Engineer: The starting design is an antibody Fv against the minor tail protein of Typhavirus, or possibly one domain of it.

Starting design: VH: QVQLQESGPGLVKPSETLSLTCTVSGGKVALIGRHWGWIRQPPGKGLEWIGSISYSGSTDYNPSLKSRVTISVDTSKNQFSLKMNSMTAADTAVYYCARQYTLVDPETRRLIIGILDYWGQGTLVTVSS VL: QSALTQPPSVSGAPGQRVAISCTGSSANIGAGNAVHWYQQLPRTAPKLLIYGNSNRASGVPDRFSGSQSGTSASLVITGLQPEDEADYFCQSFDSSLNALVFGTGTKVTVL

Target: MTTTATITSKRVKAGVYRVAAADGRAWMVFSYQLDPTVGYGSGTVWQVNGDPNAETYTPDPGFDPAYTKAQALEWLTALVNA

This is the structural model for those sequences.
């Protein structure tokens, strides 16, 4: 059994990943520790931006911050297979 | 490019329910990971946020309208909808759908909430007596 | 409901600078919630200009800038152009209402 997912994830550094699709699109997936004293959140969230250096034009997908890296990758997998 | 299009009746009788639908371009996954909002504007007046729905079905509503508003999502059709009960002349407005999202400010680590970056063209809804 | 106050109108000649104030409260701008700005050309939908107080949306010229201080924000247009004649709205999140709130709107007239 195979999924239709064709993304690969490489760790750039702690909390920063580059995710690439076979068609040359790529995203940067960042973790941020929210400041519990100044807003509506605490803990770690994961933001996805388009990689401006991708081989294929990759704009920001407009996702909200995800609660886990796995969730962010799940959203990207769905986007790629759409 | 993301595009949004409102559809629904332009005329509603007093006391009846408004039903509008927003169709989102971008294929069958356009709604994943995002929030979707409804905003209205009475003719010649300002903007009022009605509410929003997440891809997972979680809703937030303007407290002043909450008792008569329902927002829903149909992911199979890439659509989200607004129902507003008990319409009156005061509800005559152009109704917009929009993509609504939140970012993390990398410097302050706060959420930047409620960015409305893509809007539909709007649809006028008139409530006639 | 509007929780943010803007002047009803401002005007300037082409090439001049105009500023639009947006006054909120401790529940919204003063709670540290960012301000977004929208331009609405006649008979069109609003268009995002500035988000997160000072970030220009894609394609927005450098002559538009935003800032925030205390419970207020400001949109500045330098080098005013005829096509800038439009309505401008600020918007933030209100923590006490748990709702997005818009400013009252400002008509910019180019003389």
């Amino acid at each position: 059994m195979t999924t239709t997912a064709t993304i690969t994830s490489k760790r750039v550094k702690a909390g920063v990943y580059r995710v690439a699709a076979a068609d040359g699109r790529a995203w940067m997936v960042f973790s941020y520790q929210l400041d519990p004293t100044v807003g509506y959140g605490s803990g770690t969230v994961w933001q996805v931006n388009g990689d401006p250096n991708a081989e294929t034009y990759t704009p920001d997908p407009g996702f909200d911050p995800a609660y886990t890296k796995a969730q962010a990758l799940e959203w990207l997998t769905a986007l790629v297979n759409a | 490019q993301v595009q949004l299009q409102e559809s629904g009746p332009g005329l509603v009788k007093p006391s009846e329910t408004l039903s509008l639908t927003c169709t989102v371009s971008g294929g069958k996954v356009a709604l994943i990971g995002r929030h979707w909002g409804w905003i209205r504007q009475p003719p010649g007046k300002g903007l009022e946020w009605i509410g929003s729905i997440s891809y997972s079905g979680s809703t937030d509503y303007n407290p002043s309208l909450k008792s008569r508003v329902t927002i829903s999502v149909d992911t199979s059709k890439n659509q989200f909808s607004l129902k507003m009960n008990s319409m009156t002349a005061a509800d005559t407005a152009v109704y917009y759908c929009a993509r609504q999202y939140t970012l993390v400010d990398p410097e302050t680590r706060r959420l930047i909430i409620g960015i409305l970056d893509y809007w539909g063209q709007g649809t006028l809804v008139t409530v006639s007596s | 409901q509007s929780a943010l106050t803007q002047p009803p109108s401002v005007s300037g000649a082409p090439g001049q600078r105009v500023a639009i104030s947006c006054t909120g409260s401790s529940a919204n701008i003063g709670a540290g919630n960012a301000v977004h700005w929208y331009q609405q050309l006649p008979r069109t939908a609003p268009k995002l200009l500035i988000y997160g107080n000072s970030n220009r949306a894609s394609g927005v010229p450098d002559r538009f800038s935003g800032s925030q201080s205390g419970t207020s924000a400001s949109l500045v247009i330098t080098g005013l152009q005829p096509e800038d004649e439009a309505d401008y709205f600020c918007q933030s999140f209100d923590s006490s209402l748990n709702a997005l709130v818009f400013g009252t709107g400002t008509k910019v007239t180019v003389l």

How does the antibody sit?

Analyst: Every structure and effect on binding here is a model's prediction, with no experiment behind it. Numbering is sequential along each chain.

In heavy-chain CDR-H1, V29 rests on target A78 and A82, while G33 and H35 hydrogen-bond to target D64. Heavy-chain I32 and Y55 meet target W75, and heavy-chain R34 lies along target P61 to F63. CDR-H3 stretches from target G62 and P65 across Y32 and L34 to Y40, which light-chain F93 also touches.

Engineer: Heavy-chain T102 and V104 hydrogen-bond through their backbones to target D64 and Q47, respectively, and both touch target P65. Would T102H with V104L hurt how this binder sticks?

Analyst: Yes, it's predicted to hurt badly. The mutant has no reliable placement on the target. Larger side chains may crowd this close-fitting stretch, but neither edit can be blamed alone.

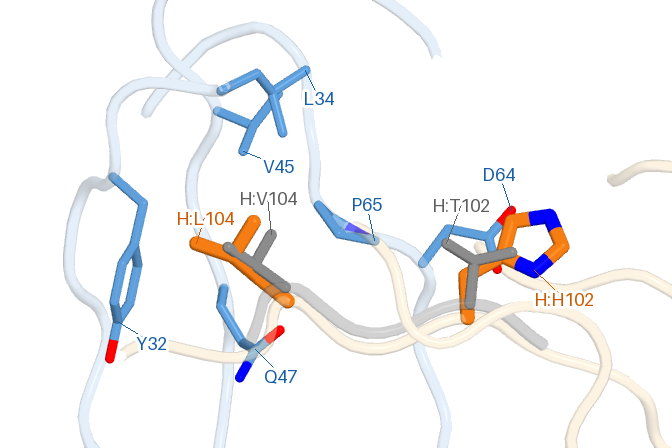
Heavy-chain T102H and V104L, old side chains gray and new ones orange, with target Y32, Q47, D64 and P65 in blue. The close-ups each come from a single predicted structure, whose polar contacts are dashed; some don't hold up in repeat predictions, and the text doesn't count them.

Engineer: With heavy-chain T102L, at target D64 and P65, plus light-chain F93I, replacing the ring on target Y40, is binding tightened or loosened?

Analyst: Greatly loosened, by the look of the prediction. The pose is too uncertain for contacts to explain why.

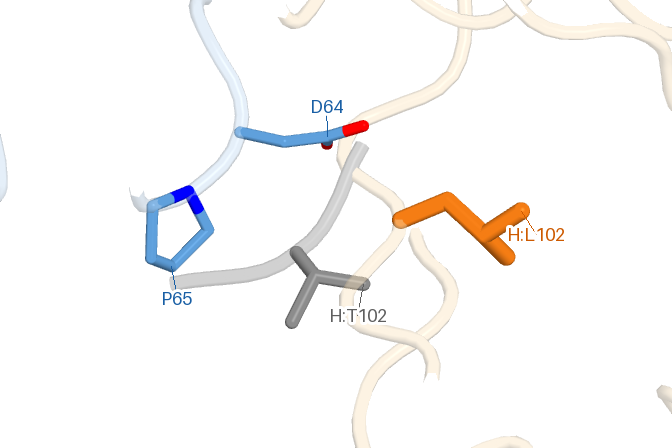
Heavy-chain T102L laid onto the earlier pose, beside target D64 and P65.

Engineer: Heavy-chain I32 leans on target W75, and heavy-chain V104 on target Y32 and P65. Tell me what I32F with V104A does to affinity.

Analyst: It's expected to lower it sharply, and no dependable pose emerges. Phenylalanine may be too bulky, or alanine may leave a gap. The starting design remains the running best.

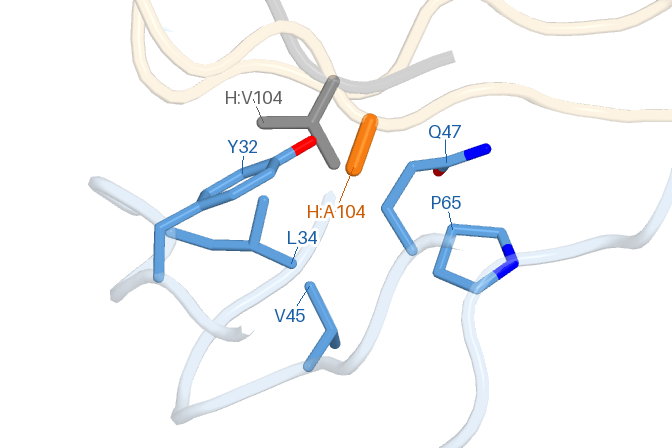
Heavy-chain V104A with target Y32, Q47 and P65.

Engineer: Heavy-chain Y101 lies against target G62. Does Y101R improve complementarity at the interface?

Analyst: Yes, predicted binding improves, and this becomes the running best. Arginine also lies against G62, so the contacts don't explain the gain. Its positive charge may suit a target loop that carries D64.

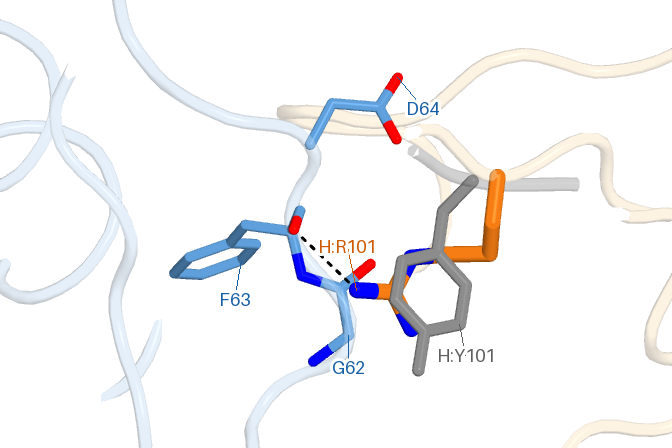
Heavy-chain Y101R with target G62, F63 and D64.

Engineer: Heavy-chain R109 touches target Y32 and L34 and pairs backbones with target D35. Light-chain N55 has no lasting contact. Would R109G with N55K hurt binding?

Analyst: No, it's predicted to help, actually, and both edits carry forward. Glycine only grazes Y32 and L34, and the lysine finds no steady partner. Heavy-chain V29, P106 and L111 even lose their packing on target A78, Y32 and Y40, respectively. The contacts don't account for the gain, and neither edit can take sole credit.

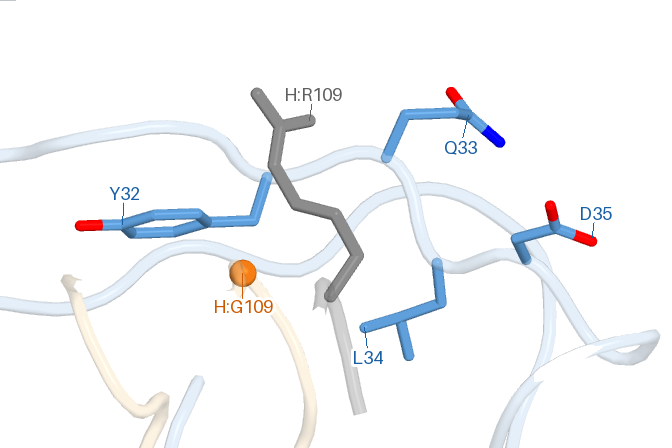
Heavy-chain R109G with target Y32, L34 and D35.

Engineer: Heavy-chain P106 now just brushes target Y32. With P106Y, is binding tightened or loosened?

Analyst: Loosened, going by the model. Tyrosine does settle against Y32, and the loop gains contact with target G39 and Y40, but heavy-chain V104 loses its backbone bond to target Q47. Proline's rigidity may help hold the loop in shape for that bond.

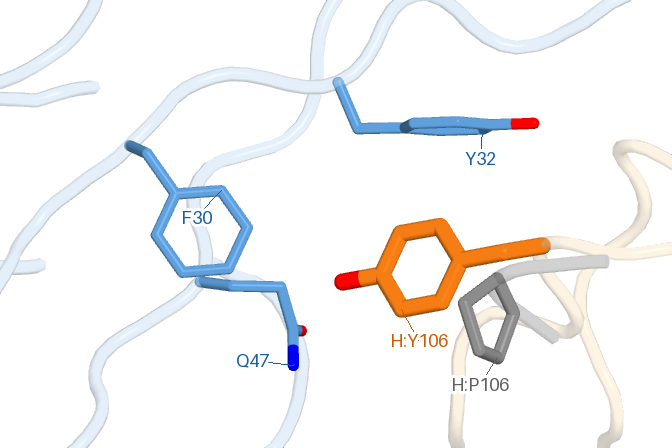
Heavy-chain P106Y with target F30, Y32 and Q47, the old binder laid onto the new pose.

Engineer: Heavy-chain H35 hydrogen-bonds to target D64. Tell me what H35R does to affinity.

Analyst: It raises predicted affinity and joins the running best. Arginine only skims D64, and heavy-chain R34 loses a bond to the backbone of target G62, while heavy-chain V29 regains target A78. That packing, or longer-range attraction to D64, might be the benefit.

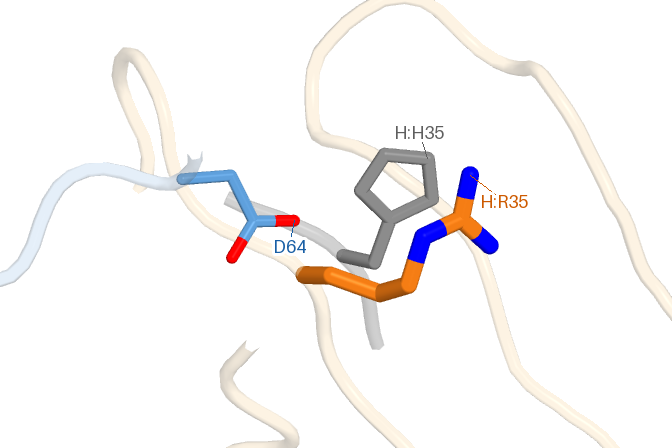
Heavy-chain H35R beside target D64.

Engineer: Heavy-chain G33 bonds backbone to backbone with target D64. Does G33E improve complementarity?

Analyst: No, modelled binding worsens greatly. Glutamate presses on target W75 and the backbone bond disappears. Heavy-chain V29 leaves target A78 and A82, and heavy-chain R34 leaves target F63. A side chain here seems to lever the loop away.

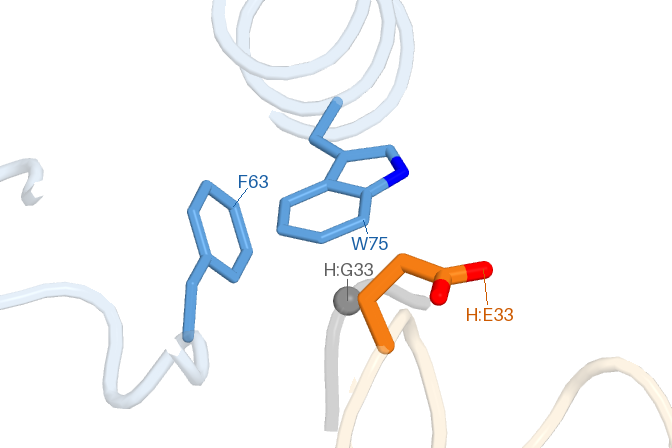
Heavy-chain G33E with target F63 and W75.

Engineer: In the running best, heavy-chain R101 touches target G62 and also bonds to the backbone of target F63. Would R101T hurt how the binder sticks?

Analyst: Yes, it's predicted to hurt a great deal. Threonine makes no stable contact and the pose shifts, taking heavy-chain Y55 off target W75 and heavy-chain V29 off target L79. It is probably too short to reach the target loop.

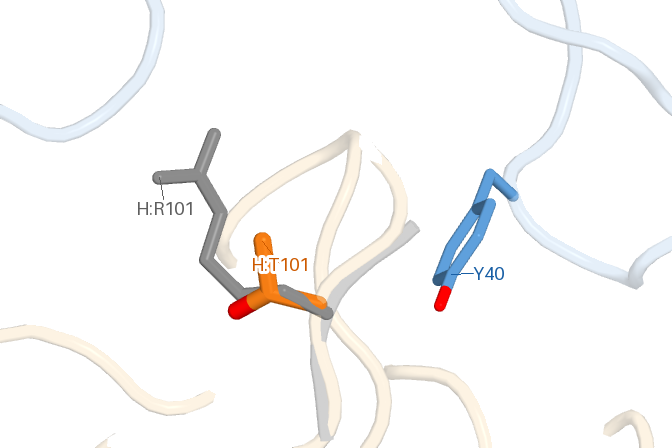
Heavy-chain R101T with target Y40, the old binder laid onto the new pose.

Engineer: With heavy-chain R101F replacing that same arginine, is binding tightened or loosened?

Analyst: Much loosened, the prediction suggests. The ring reaches target G62 but cannot donate a hydrogen bond to target F63. CDR-H1 rearranges too, with heavy-chain K28 and I32 gaining contacts as V29 loses its own. Since arginine also beats tyrosine and threonine, reach combined with a charged, hydrogen-bonding tip probably matters.

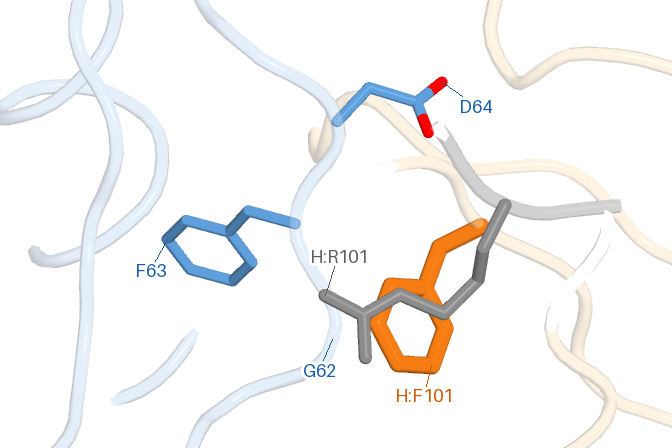
Heavy-chain R101F with target G62, F63 and D64.

Engineer: Heavy-chain L111 sits against target L34. Tell me what L111I does to affinity.

Analyst: It lowers computed affinity. Isoleucine contacts target V38 and Y40 instead. Heavy-chain R35 gains a salt bridge to target D64, but heavy-chain V104 and R110 lose packing on target P65 and V38, and heavy-chain Y55 loses its bond to target W75. Branching nearer the backbone may redirect the loop, costing more than the salt bridge returns.

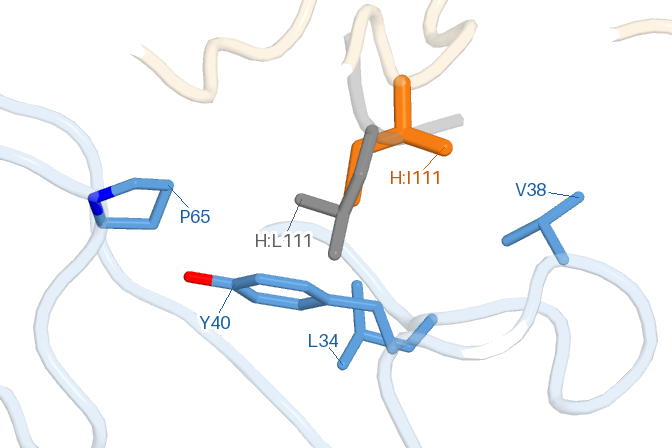
Heavy-chain L111I with target L34, V38, Y40 and P65.

Engineer: Heavy-chain T102 holds target D64 and P65, while heavy-chain R110 rests on target V38 and bonds to its backbone. Does T102Y with R110N improve complementarity?

Analyst: No, predicted binding is far worse. The antibody sits differently, with tyrosine against target Y32, L34, V38 and Y40 and bonded to the backbone of target D35. Asparagine has no steady partner. The ring may not fit threonine's place, though losing the arginine could matter too.

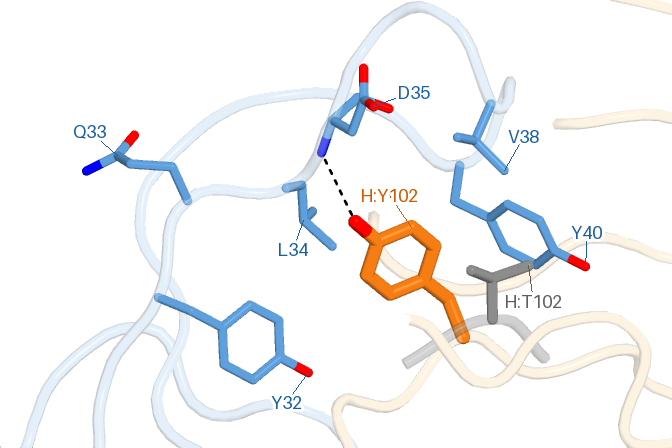
Heavy-chain T102Y with target Y32, L34, D35, V38 and Y40, the old binder laid onto the new pose.

Engineer: Would heavy-chain G33S, adding a small side chain where glycine pairs with target D64, hurt binding?

Analyst: Yes, it's predicted to hurt severely. Serine keeps the backbone bond and touches target F63 and W75, but heavy-chain Y55 loses W75 and heavy-chain V29 loses target A78. Even this much bulk appears to disturb its neighbours.

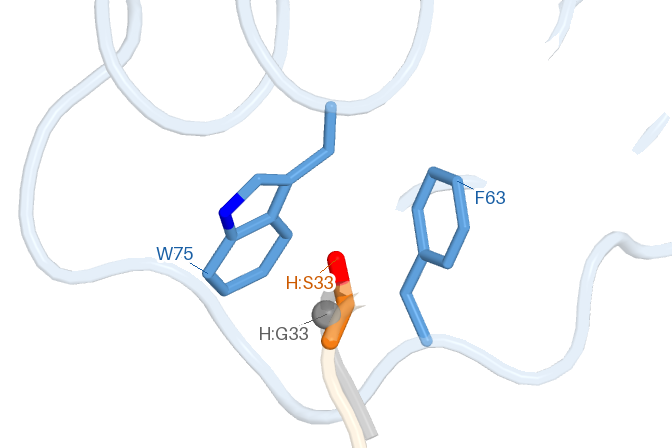
Heavy-chain G33S with target F63 and W75.

Engineer: Heavy-chain V104 nestles among target Y32, Q47 and P65, and heavy-chain L111 against target L34. With V104L and L111D, is binding tightened or loosened?

Analyst: Greatly loosened in the model, with a different pose. Leucine keeps the backbone bond to Q47 and lies on target F30 and Y32, while aspartate ends up near target D35. Repulsion between those acids and lost hydrophobic packing are plausible causes, but the edits' effects can't be separated.

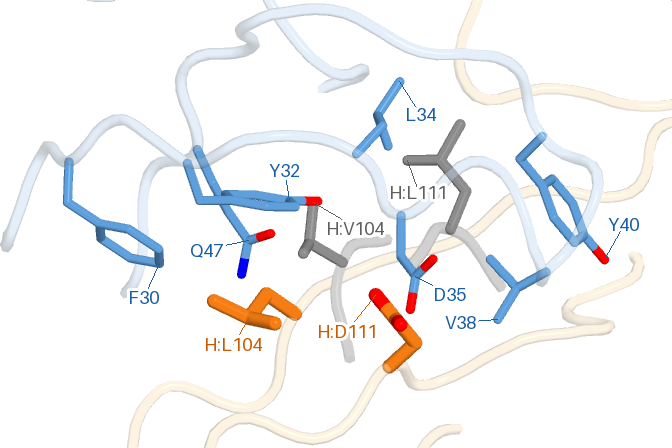
Heavy-chain V104L and L111D with target F30, Y32, L34, D35 and Q47.

Engineer: Heavy-chain G33 pairs with the backbone of target D64, a residue heavy-chain R35 hardly reaches. Tell me what G33R with R35S does to affinity.

Analyst: It's expected to lower it steeply. Serine hydrogen-bonds to D64, and the new arginine keeps the backbone bond while meeting target F63 and W75. Yet W75 loses its packing with heavy-chain I32 and its bond with heavy-chain Y55, and heavy-chain V29 leaves target A78. Crowding at position 33 would fit, though R35S may contribute.

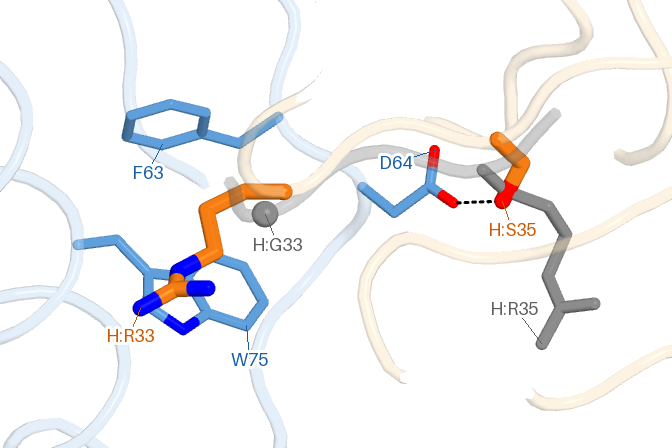
Heavy-chain G33R and R35S with target F63, D64 and W75.

Engineer: Light-chain F93 lies against target Y40. Does F93L improve complementarity?

Analyst: No, predicted binding is about unchanged, so the running best keeps phenylalanine. Leucine touches Y40 as well, suggesting that this hydrophobic contact doesn't require an aromatic ring.

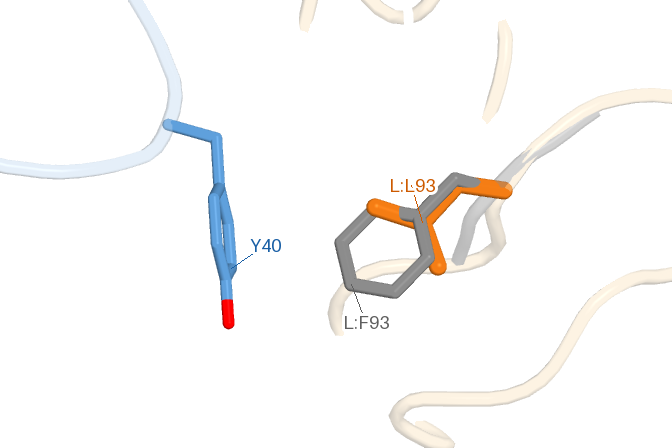
Light-chain F93L beside target Y40.

Engineer: Would heavy-chain G33Q, a neutral, polar replacement for the glycine bonded to target D64, hurt how the binder sticks?

Analyst: Yes, a large loss is predicted. Glutamine keeps the backbone bond and both touches and hydrogen-bonds to target W75, and heavy-chain P106 regains target Y32. But heavy-chain Y55 loses its own bond to W75, and heavy-chain V29 leaves target A78 and A82. Acidic, basic and neutral replacements all fare poorly, which points to a lack of room.

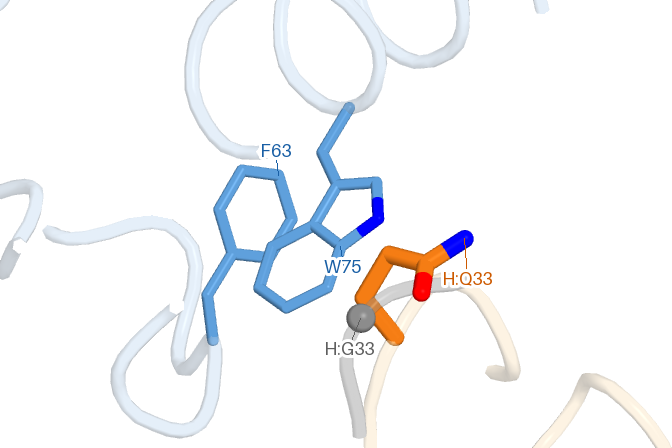
Heavy-chain G33Q with target F63 and W75.

Engineer: Which design is best overall?

Analyst: The one carrying heavy-chain H35R, Y101R and R109G with light-chain N55K. It's predicted to bind far better than the start, with a confidently modelled interface.

Final design: VH: QVQLQESGPGLVKPSETLSLTCTVSGGKVALIGRRWGWIRQPPGKGLEWIGSISYSGSTDYNPSLKSRVTISVDTSKNQFSLKMNSMTAADTAVYYCARQRTLVDPETGRLIIGILDYWGQGTLVTVSS VL: QSALTQPPSVSGAPGQRVAISCTGSSANIGAGNAVHWYQQLPRTAPKLLIYGNSKRASGVPDRFSGSQSGTSASLVITGLQPEDEADYFCQSFDSSLNALVFGTGTKVTVL

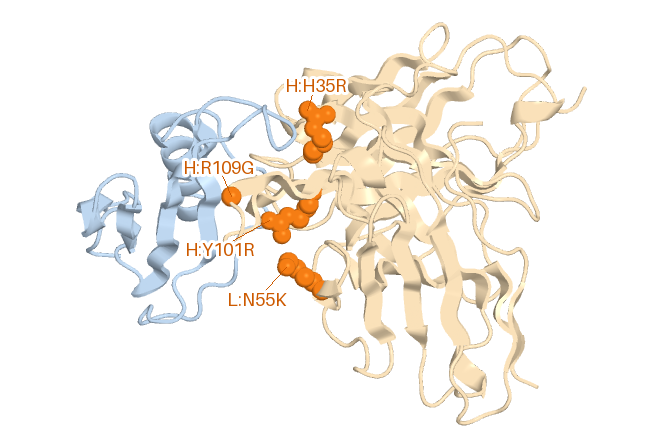
The whole final complex, target pale blue and binder pale orange, with side chains that differ from the start as orange spheres.

Engineer: What does this target want from a binder?

Analyst: The predictions favor a close backbone fit, with heavy-chain G33 and T102 bonding to target D64 and heavy-chain V104 to target Q47. That means glycine at 33 and probably compact side chains at 102 and 104, although those two change only in paired edits. Along target P61 to D64, they favor heavy-chain arginines at 101 and 35, beside the unedited R34.

Hydrophobic contacts flank this centre. Heavy-chain V29, I32 and Y55 cover the target helix from W75 to A82. Heavy-chain R110 meets target V38, and heavy-chain L111, preferred over isoleucine, meets target L34. Target Y40 takes heavy-chain I113 and either phenylalanine or leucine at light-chain 93.

In the heavy chain, the predictions argue against a side chain at 33, giving up arginine at 101, tyrosine in place of P106 and, less certainly, an acid near target D35. A new contact at the edited residue can come with weaker predicted binding when established contacts elsewhere are lost.